# Substitutions in a minibinder against a Collinsella RelE/ParE family toxin

The target is a type II toxin-antitoxin system RelE/ParE family toxin from Collinsella.

Target sequence: MTYRIRVVPALTERLGEITTYIRDDLGLPKSASMLYDDLEAKFAVIEEFPRAYMVDKDASRAIGEEIRGVSIRSFKLLYWIDDAEQTVLAFAILFRGEDPKALSKNTFLL

Starting binder: MKESKEVKKAKKIMKKVLKKYKKEIKKIKKKGDKNTEINLLKAIILFFDEMDDVLEEFPEYGGELQEFFDQKSNELFKVLNEN

A model of the two together, with the target as the first chain:
């Protein structure tokens, strides 16, 4: 039994910004491509095993929900599990040095 | 059980990569110009590229090397987050 991945529009936009920056401004097209490849691989794991990656305690505290995080190269992708709908909501990607305390339920619901 | 020569070699390279990028991050922060954030991001991306090259050179040891890699990346992020 697999879960469906839903990606919030703000995350889609942010991923595009990050990959465009890496590819075009930094001149690292292979690194930009590997970011997408790693993301796809991690989504495939999450679809089968939504609890494979650890709970992110700081993000969970900031949002007030159980939030999990998975490393995607220089970044961390945050997601929430809706067991009732068998859906995983991917909603944020942070540079791995960013402080998740700025996150809130509004970030999650957007 | 002793580490193989290949694992020791890979770990030595990963330590060297970490040392290189810790120095680079400190240098970028000390300069503190308008390009600091961009240069820090670039340095972190290049760190991961170089570490991936090591994993690709020693694919038979991926699990143990991945754990060591994760430890070294955490060390790099500690330097990144210092005031």
């Amino acid at each position: 039994m697999t879960y469906r991945i839903r990606v919030v529009p703000a995350l889609t936009e942010r991923l595009g910004e990050i990959t465009t920056y890496i590819r075009d401004d930094l001149g690292l097209p292979k690194s930009a491509s590997m970011l997408y490849d790693d993301l796809e691989a991690k989504f495939a794991v999450i679809e089968e095993f939504p609890r494979a990656y650890m709970v992110d305690k700081d993000a969970s505290r900031a949002i007030g929900e159980e939030i999990r995080g998975v490393s995607i190269r220089s970044f961390k992708l945050l997601y929430w599990i809706d067991d009732a709908e068998q859906t995983v909501l991917a909603f944020a990607i942070l540079f791995r040095g960013e402080d998740p305390k700025a996150l809130s339920k509004n970030t999650f619901l957007l | 059980m002793k580490e193989s020569k290949e694992v020791k070699k890979a770990k030595k390279i990963m330590k060297k990569v970490l040392k290189k990028y810790k120095k680079e991050i400190k240098k970028i922060k000390k300069k503190g110009d308008k390009n600091t954030e961009i240069n820090l991001l670039k340095a972190i991306i290049l760190f991961f590229d170089e570490m991936d090259d090591v994993l690709e050179e020693f694919p038979e040891y991926g699990g143990e090397l991945q754990e060591f890699f994760d430890q070294k990346s955490n060390e790099l992020f500690k330097v990144l987050n210092e005031n």

All structures and binding effects here come from computation, not measurement.

## Trial 1: L41F

Does L41F weaken the interaction?

Prediction: No, it is essentially unaffected. Leu41, on the binder's second helix, packs against the target's Tyr21 and Phe95. Phenylalanine keeps both and reaches the target's Phe75 too, with no apparent benefit. The starting design remains the baseline.

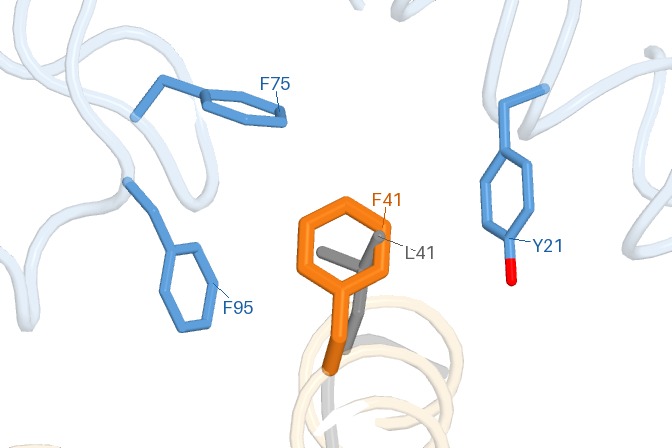
L41F near target Tyr21, Phe75 and Phe95, with the old side chain gray, the new one orange and target residues blue. Only one of the repeated predictions is pictured each time, with dashes for its possible hydrogen bonds; the text goes by what most predictions agree on, which may be fewer bonds.

## Trial 2: F48D/S73D

After F48D/S73D, does the binder bind more or less avidly?

Prediction: Less avidly, it seems. The binder's Phe48 rests against target Arg73, while its Ser73, on the third helix, grazes target Arg96. Aspartates might seem natural partners for arginines, but the variant cannot be reliably placed, and neither substitution can be blamed alone.

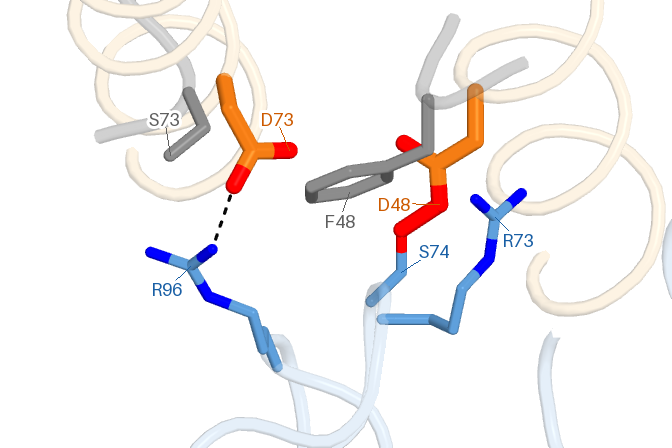
F48D/S73D with target Arg73, Ser74 and Arg96.

## Trial 3: F48W/D49T

True or false: F48W/D49T would cost the binder some binding.

Prediction: True, a great deal. In the baseline, Asp49 hydrogen-bonds to target Ser31. Threonine removes its charge while tryptophan adds bulk next door. Either could matter, and no dependable binding geometry emerges.

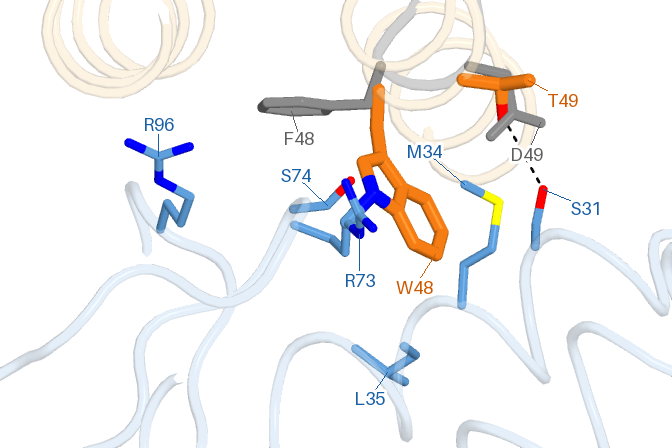
F48W/D49T with target Ser31, Met34, Arg73 and neighbors.

## Trial 4: F48N

Is F48N a downgrade from the baseline?

Prediction: No, essentially a lateral move. Asparagine trades packing on target Arg73 for packing and a hydrogen bond with target Ser74. The binder shifts, gaining contacts with the target's Leu28 and Met34 while losing others with Leu26 and Phe95. A ring at position 48 appears optional here.

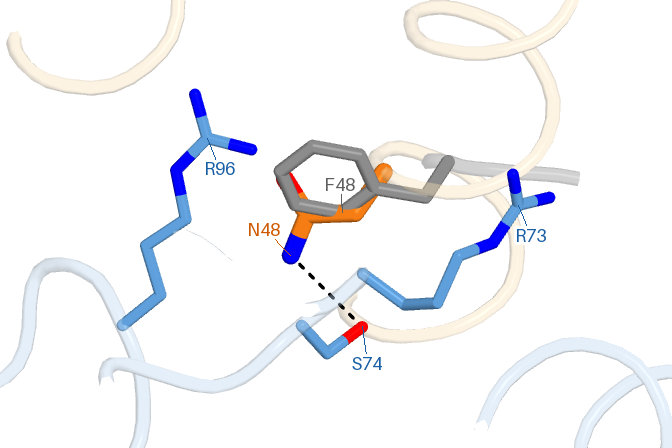
F48N with target Arg73, Ser74 and Arg96.

## Trial 5: F48W/F77H

Does F48W/F77H weaken the interaction?

Prediction: Yes, it does. Tryptophan enlarges the ring beside target Arg73, and histidine makes the ring on target Arg96 more polar. The variant's placement is uncertain. Both pairs containing Trp48 fare poorly, but it is never tested alone.

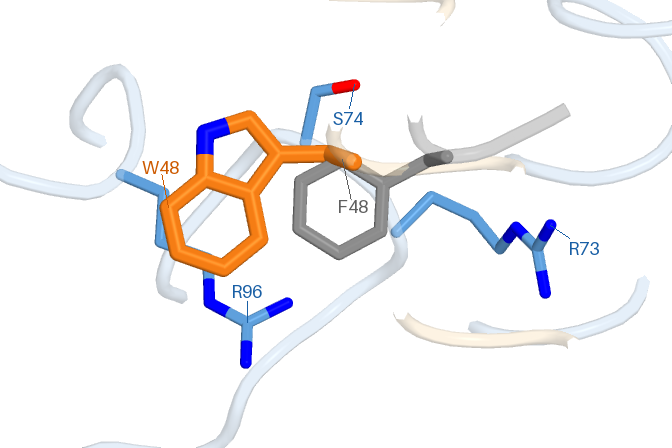
F48W with target Arg73, Ser74 and Arg96.

## Trial 6: L41Q/D52T

With L41Q/D52T, is binding more or less avid?

Prediction: Much more avid, it seems. Gln41 stays against target Tyr21 and hydrogen-bonds to it, exchanging target Phe95 for Leu26. Its amide may suit this partly polar surface. On the same helix, Thr52 replaces a salt bridge to target Arg73 with packing.

The binder shifts, bringing Lys42 and Ile45 onto target Leu28 and Phe48 onto target Arg96, while its Leu80 leaves target Phe95. The substitutions share the credit and form the new baseline.

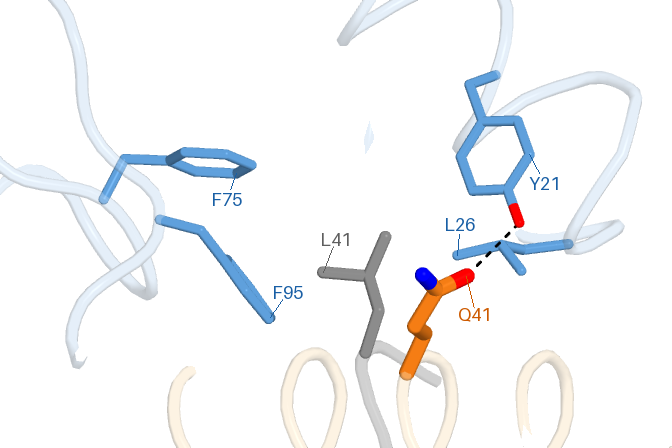
L41Q with target Tyr21, Leu26, Phe75 and Phe95.

## Trial 7: Q66D

True or false: Q66D would sacrifice some binding.

Prediction: False; it gains binding. Gln66, on the binder's third helix, only brushes target Ser71. Aspartate finds no lasting partner, and the binder's Phe77 loses target Arg96, so the contacts do not explain the gain. Q66D joins the baseline.

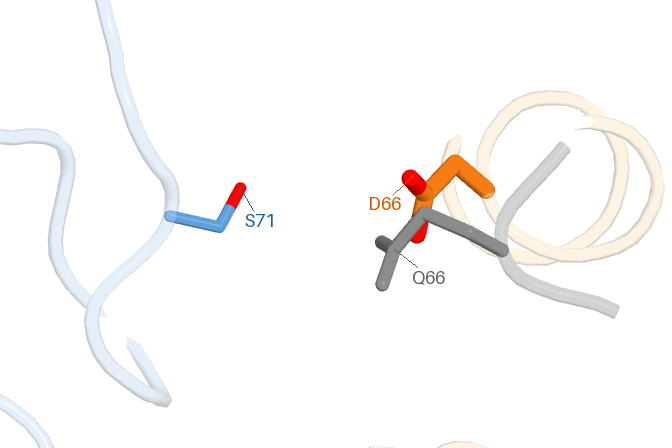
Q66D with target Ser71.

## Trial 8: I45D

Should I45D be considered a downgrade?

Prediction: Yes, a downgrade. Ile45 packs on target Leu28. Aspartate instead meets target Ser31 and makes a backbone hydrogen bond with target Arg73. The binder moves, gaining a salt bridge from Asp53 to target Lys30 but losing packing on the target's Leu26, Leu28 and Arg96. Charge probably suits this hydrophobic patch poorly.

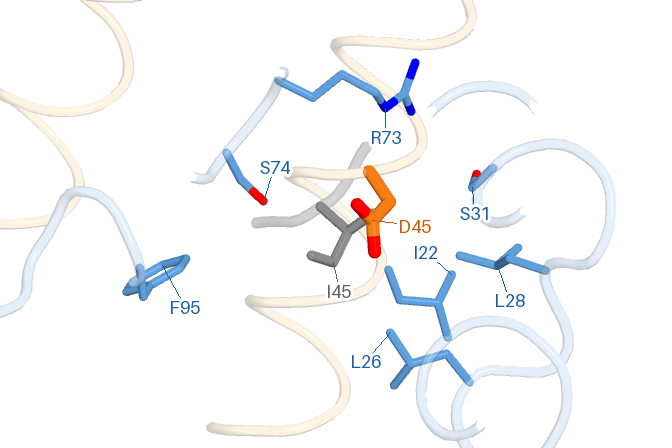
I45D with target Ile22, Leu28, Ser31, Arg73 and neighbors.

## Trial 9: D49L

Does D49L loosen the binder's hold?

Prediction: Yes, severely. The baseline's Asp49 hydrogen-bonds to target Ser31, packs on Met34 and forms a salt bridge with Arg73. Leucine's side chain can make neither polar interaction, which plausibly explains why no reliable complex emerges.

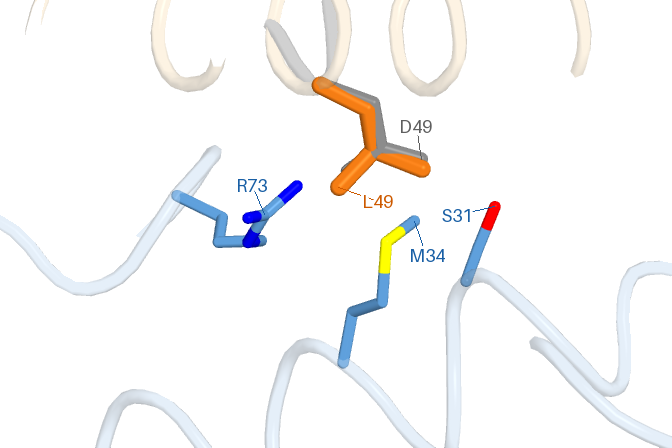
D49L laid onto the earlier design's pose, with target Ser31, Met34 and Arg73.

## Trial 10: K42I/F69Y

Does K42I/F69Y bind more or less avidly?

Prediction: Far less avidly, it seems. Lys42 spans target Leu26 and Leu28, whereas the shorter isoleucine reaches only Leu26. On the third helix, Phe69 packs on target Arg96, but tyrosine merely skims target Arg73. The binder shifts, recovering Phe77's contact with target Arg96 but shedding packing on target Leu26 and Met34. Either substitution could be responsible.

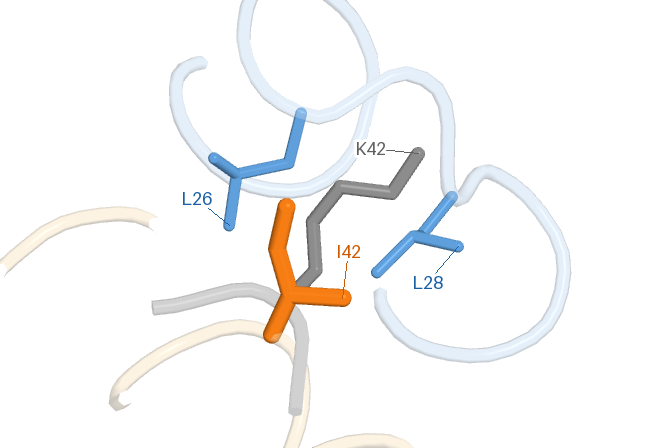
K42I with target Leu26 and Leu28.

## Trial 11: L46K/T52A

True or false: L46K/T52A would give up some binding.

Prediction: True, much is lost. Leu46 packs on target Leu28, which lysine hardly reaches. Ala52 retains threonine's contact with target Arg73, and the binder's Asp49 adds a backbone hydrogen bond with that arginine. Lost hydrophobic packing is a plausible cause, though T52A may contribute.

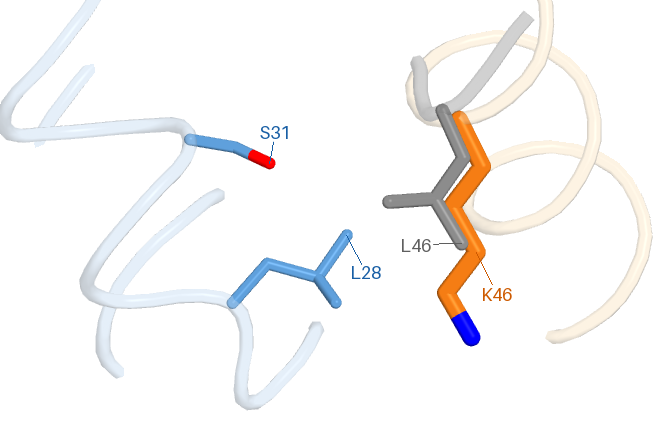
L46K with target Leu28 and Ser31.

## Trial 12: K42V/T52W

Is K42V/T52W a step down from the baseline?

Prediction: Yes, a steep one. Valine may be too short to span target Leu26 and Leu28 as lysine does, and tryptophan may crowd threonine's spot against target Arg73. With no trustworthy placement, both explanations are tentative.

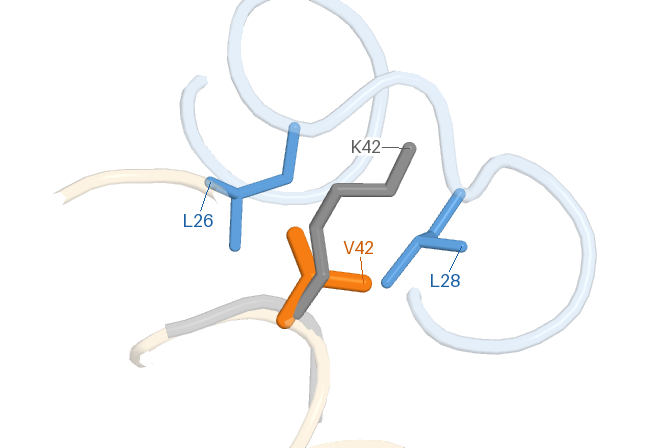
K42V laid onto the earlier design's pose, with target Leu26 and Leu28.

## Trial 13: K42L/I44Y

Does K42L/I44Y weaken the interaction?

Prediction: Yes, greatly. Leucine replaces the lysine lying across target Leu26 and Leu28, and a bulky tyrosine replaces the isoleucine on target Phe95. The binding geometry is unresolved. Every hydrophobic replacement of Lys42 accompanies a large loss, though always alongside another substitution.

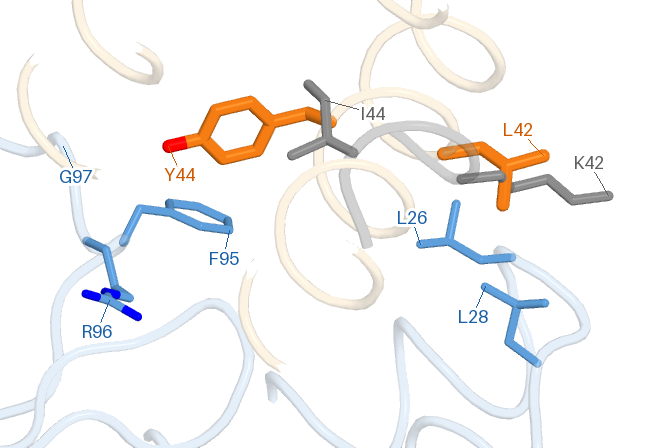
K42L/I44Y with target Leu26, Leu28, Phe95 and neighbors.

## Trial 14: F69L

After F69L, is binding more or less avid?

Prediction: More avid, it seems. Leucine keeps phenylalanine's packing on target Arg96, and the binder's Asp66 now hydrogen-bonds to target Ser71 and forms a salt bridge with Arg96. The smaller side chain may give these partners room to meet. F69L enters the baseline.

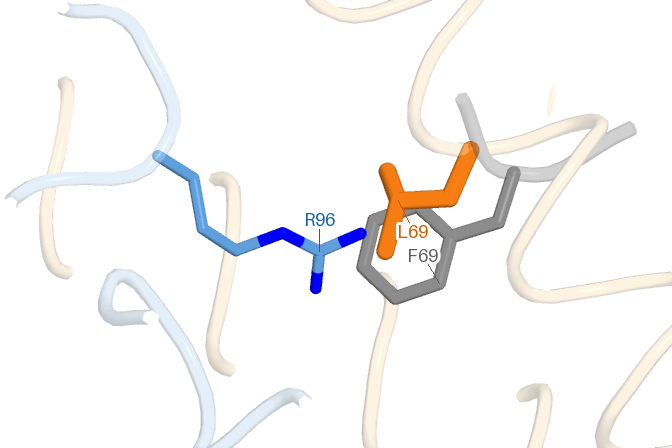
F69L with target Arg96.

## Trial 15: F48Y/F77M

True or false: F48Y/F77M would cost some binding.

Prediction: False; binding is retained. Like Phe48, Tyr48 packs on the target's Arg73, Ser74 and Arg96. Met77 gives up phenylalanine's contacts with target Phe95 and Gly97, and the binder's Ile45 loses target Phe108, suggesting these contacts are dispensable here. The baseline stands.

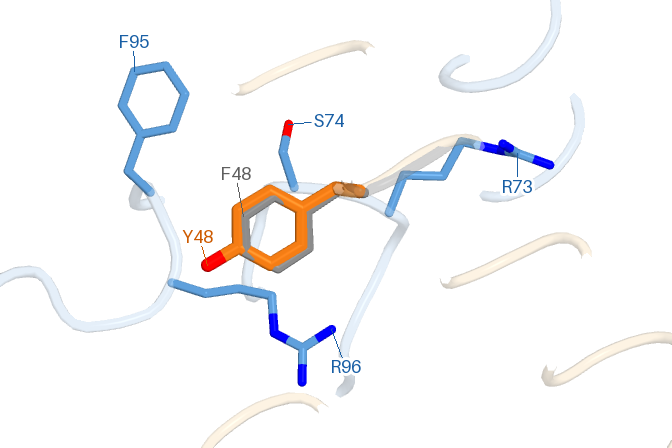
F48Y with target Arg73, Ser74, Phe95 and Arg96.

## Trial 16: F48Y

Is F48Y alone a downgrade?

Prediction: No, another sideways move. Tyrosine keeps phenylalanine's partners and adds target Phe95. The hydroxyl seems to fit without helping, so Phe48 stays.

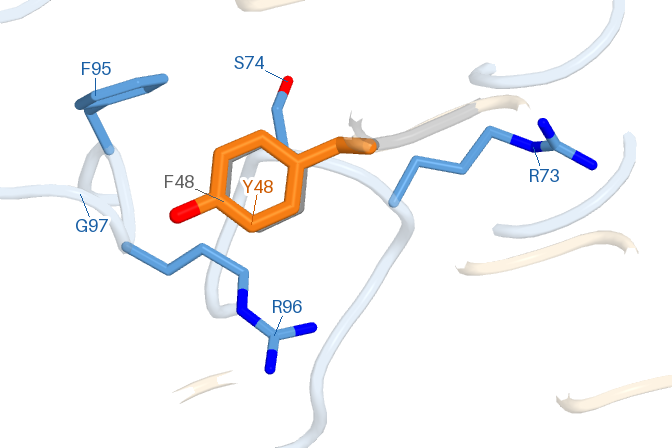
F48Y with target Arg73, Ser74, Phe95, Arg96 and Gly97.

## Trial 17: K72Q

Does K72Q weaken the interaction?

Prediction: No, it is essentially unchanged. Neither lysine nor glutamine at this third-helix position touches the target consistently, which probably explains why the charge matters little. Lys72 stays.

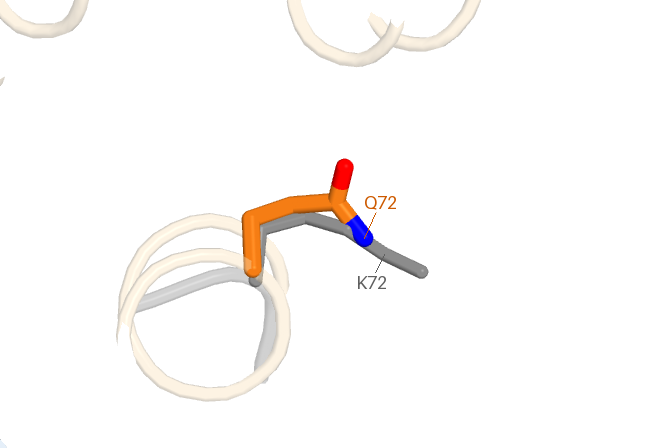
K72Q, with no target residue close enough to draw.

## Trial 18: L69Y

After L69Y, does the binder bind more or less avidly?

Prediction: Far less avidly, it seems. Tyrosine swaps leucine's packing on target Arg96 for a hydrogen bond to it. Meanwhile the binder's Asp66 loses its hydrogen bond to target Ser71, Ile38 loses target Leu26, and Ile45 loses target Phe108. The larger, more polar ring probably disturbs the fit, consistent with trial 10.

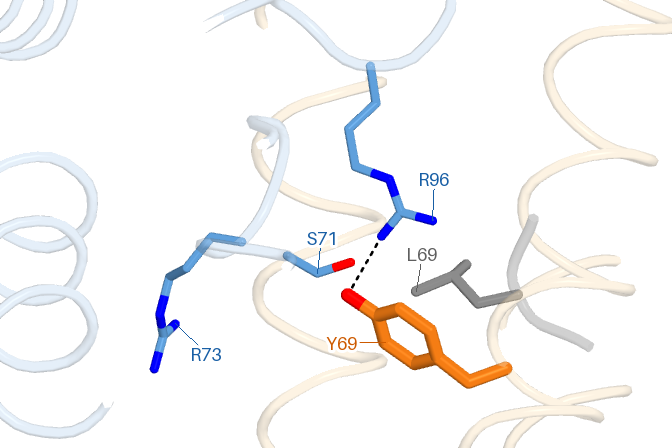
L69Y with target Ser71, Arg73 and Arg96.

## The final design: L41Q/D52T/Q66D/F69L

The best design comes from trial 14. It has a confidently modelled interface and is predicted to bind far better than the start.

Final binder: MKESKEVKKAKKIMKKVLKKYKKEIKKIKKKGDKNTEINLQKAIILFFDEMTDVLEEFPEYGGELDEFLDQKSNELFKVLNEN

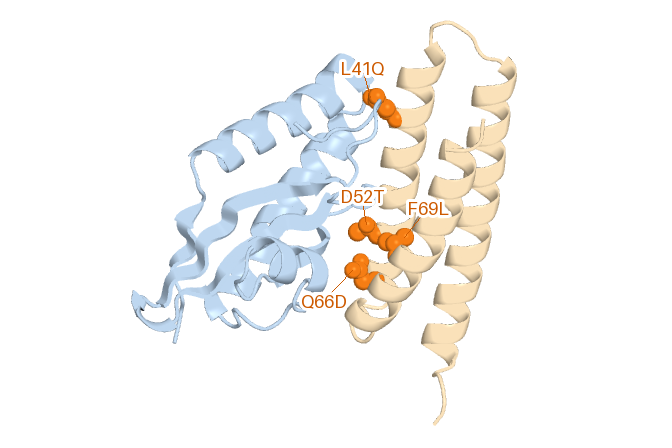
The final complex, with the target pale blue, the binder pale orange and side chains that differ from the start as orange spheres.

## What this target wants from a binder

The predictions favor nonpolar packing from the second helix: Ile45 and Leu46 on target Leu28, Ile44 on target Phe95, and Lys42's long chain across target Leu26 and Leu28. The clearest evidence is for position 45, since the others change only in pairs.

Polar side chains matter alongside them. Asp49 links target Ser31 and Arg73, and Gln41, which hydrogen-bonds to target Tyr21, is favored together with Thr52 against target Arg73. On the third helix, the predictions prefer Asp66 and a compact Leu69 beside target Arg96. The untested Asp53 and Glu56 add salt bridges to target Arg73, as Asp70 does to target Arg96.

Position 48 accepts phenylalanine, tyrosine or, in the starting design, asparagine, while positions 72 and 77 appear forgiving of glutamine and methionine respectively. The predictions argue against aspartate at 45, leucine at 49 and tyrosine at 69. More tentatively, they discourage hydrophobic replacements for Lys42, lysine at 46, tyrosine at 44 and tryptophan at 48 or 52.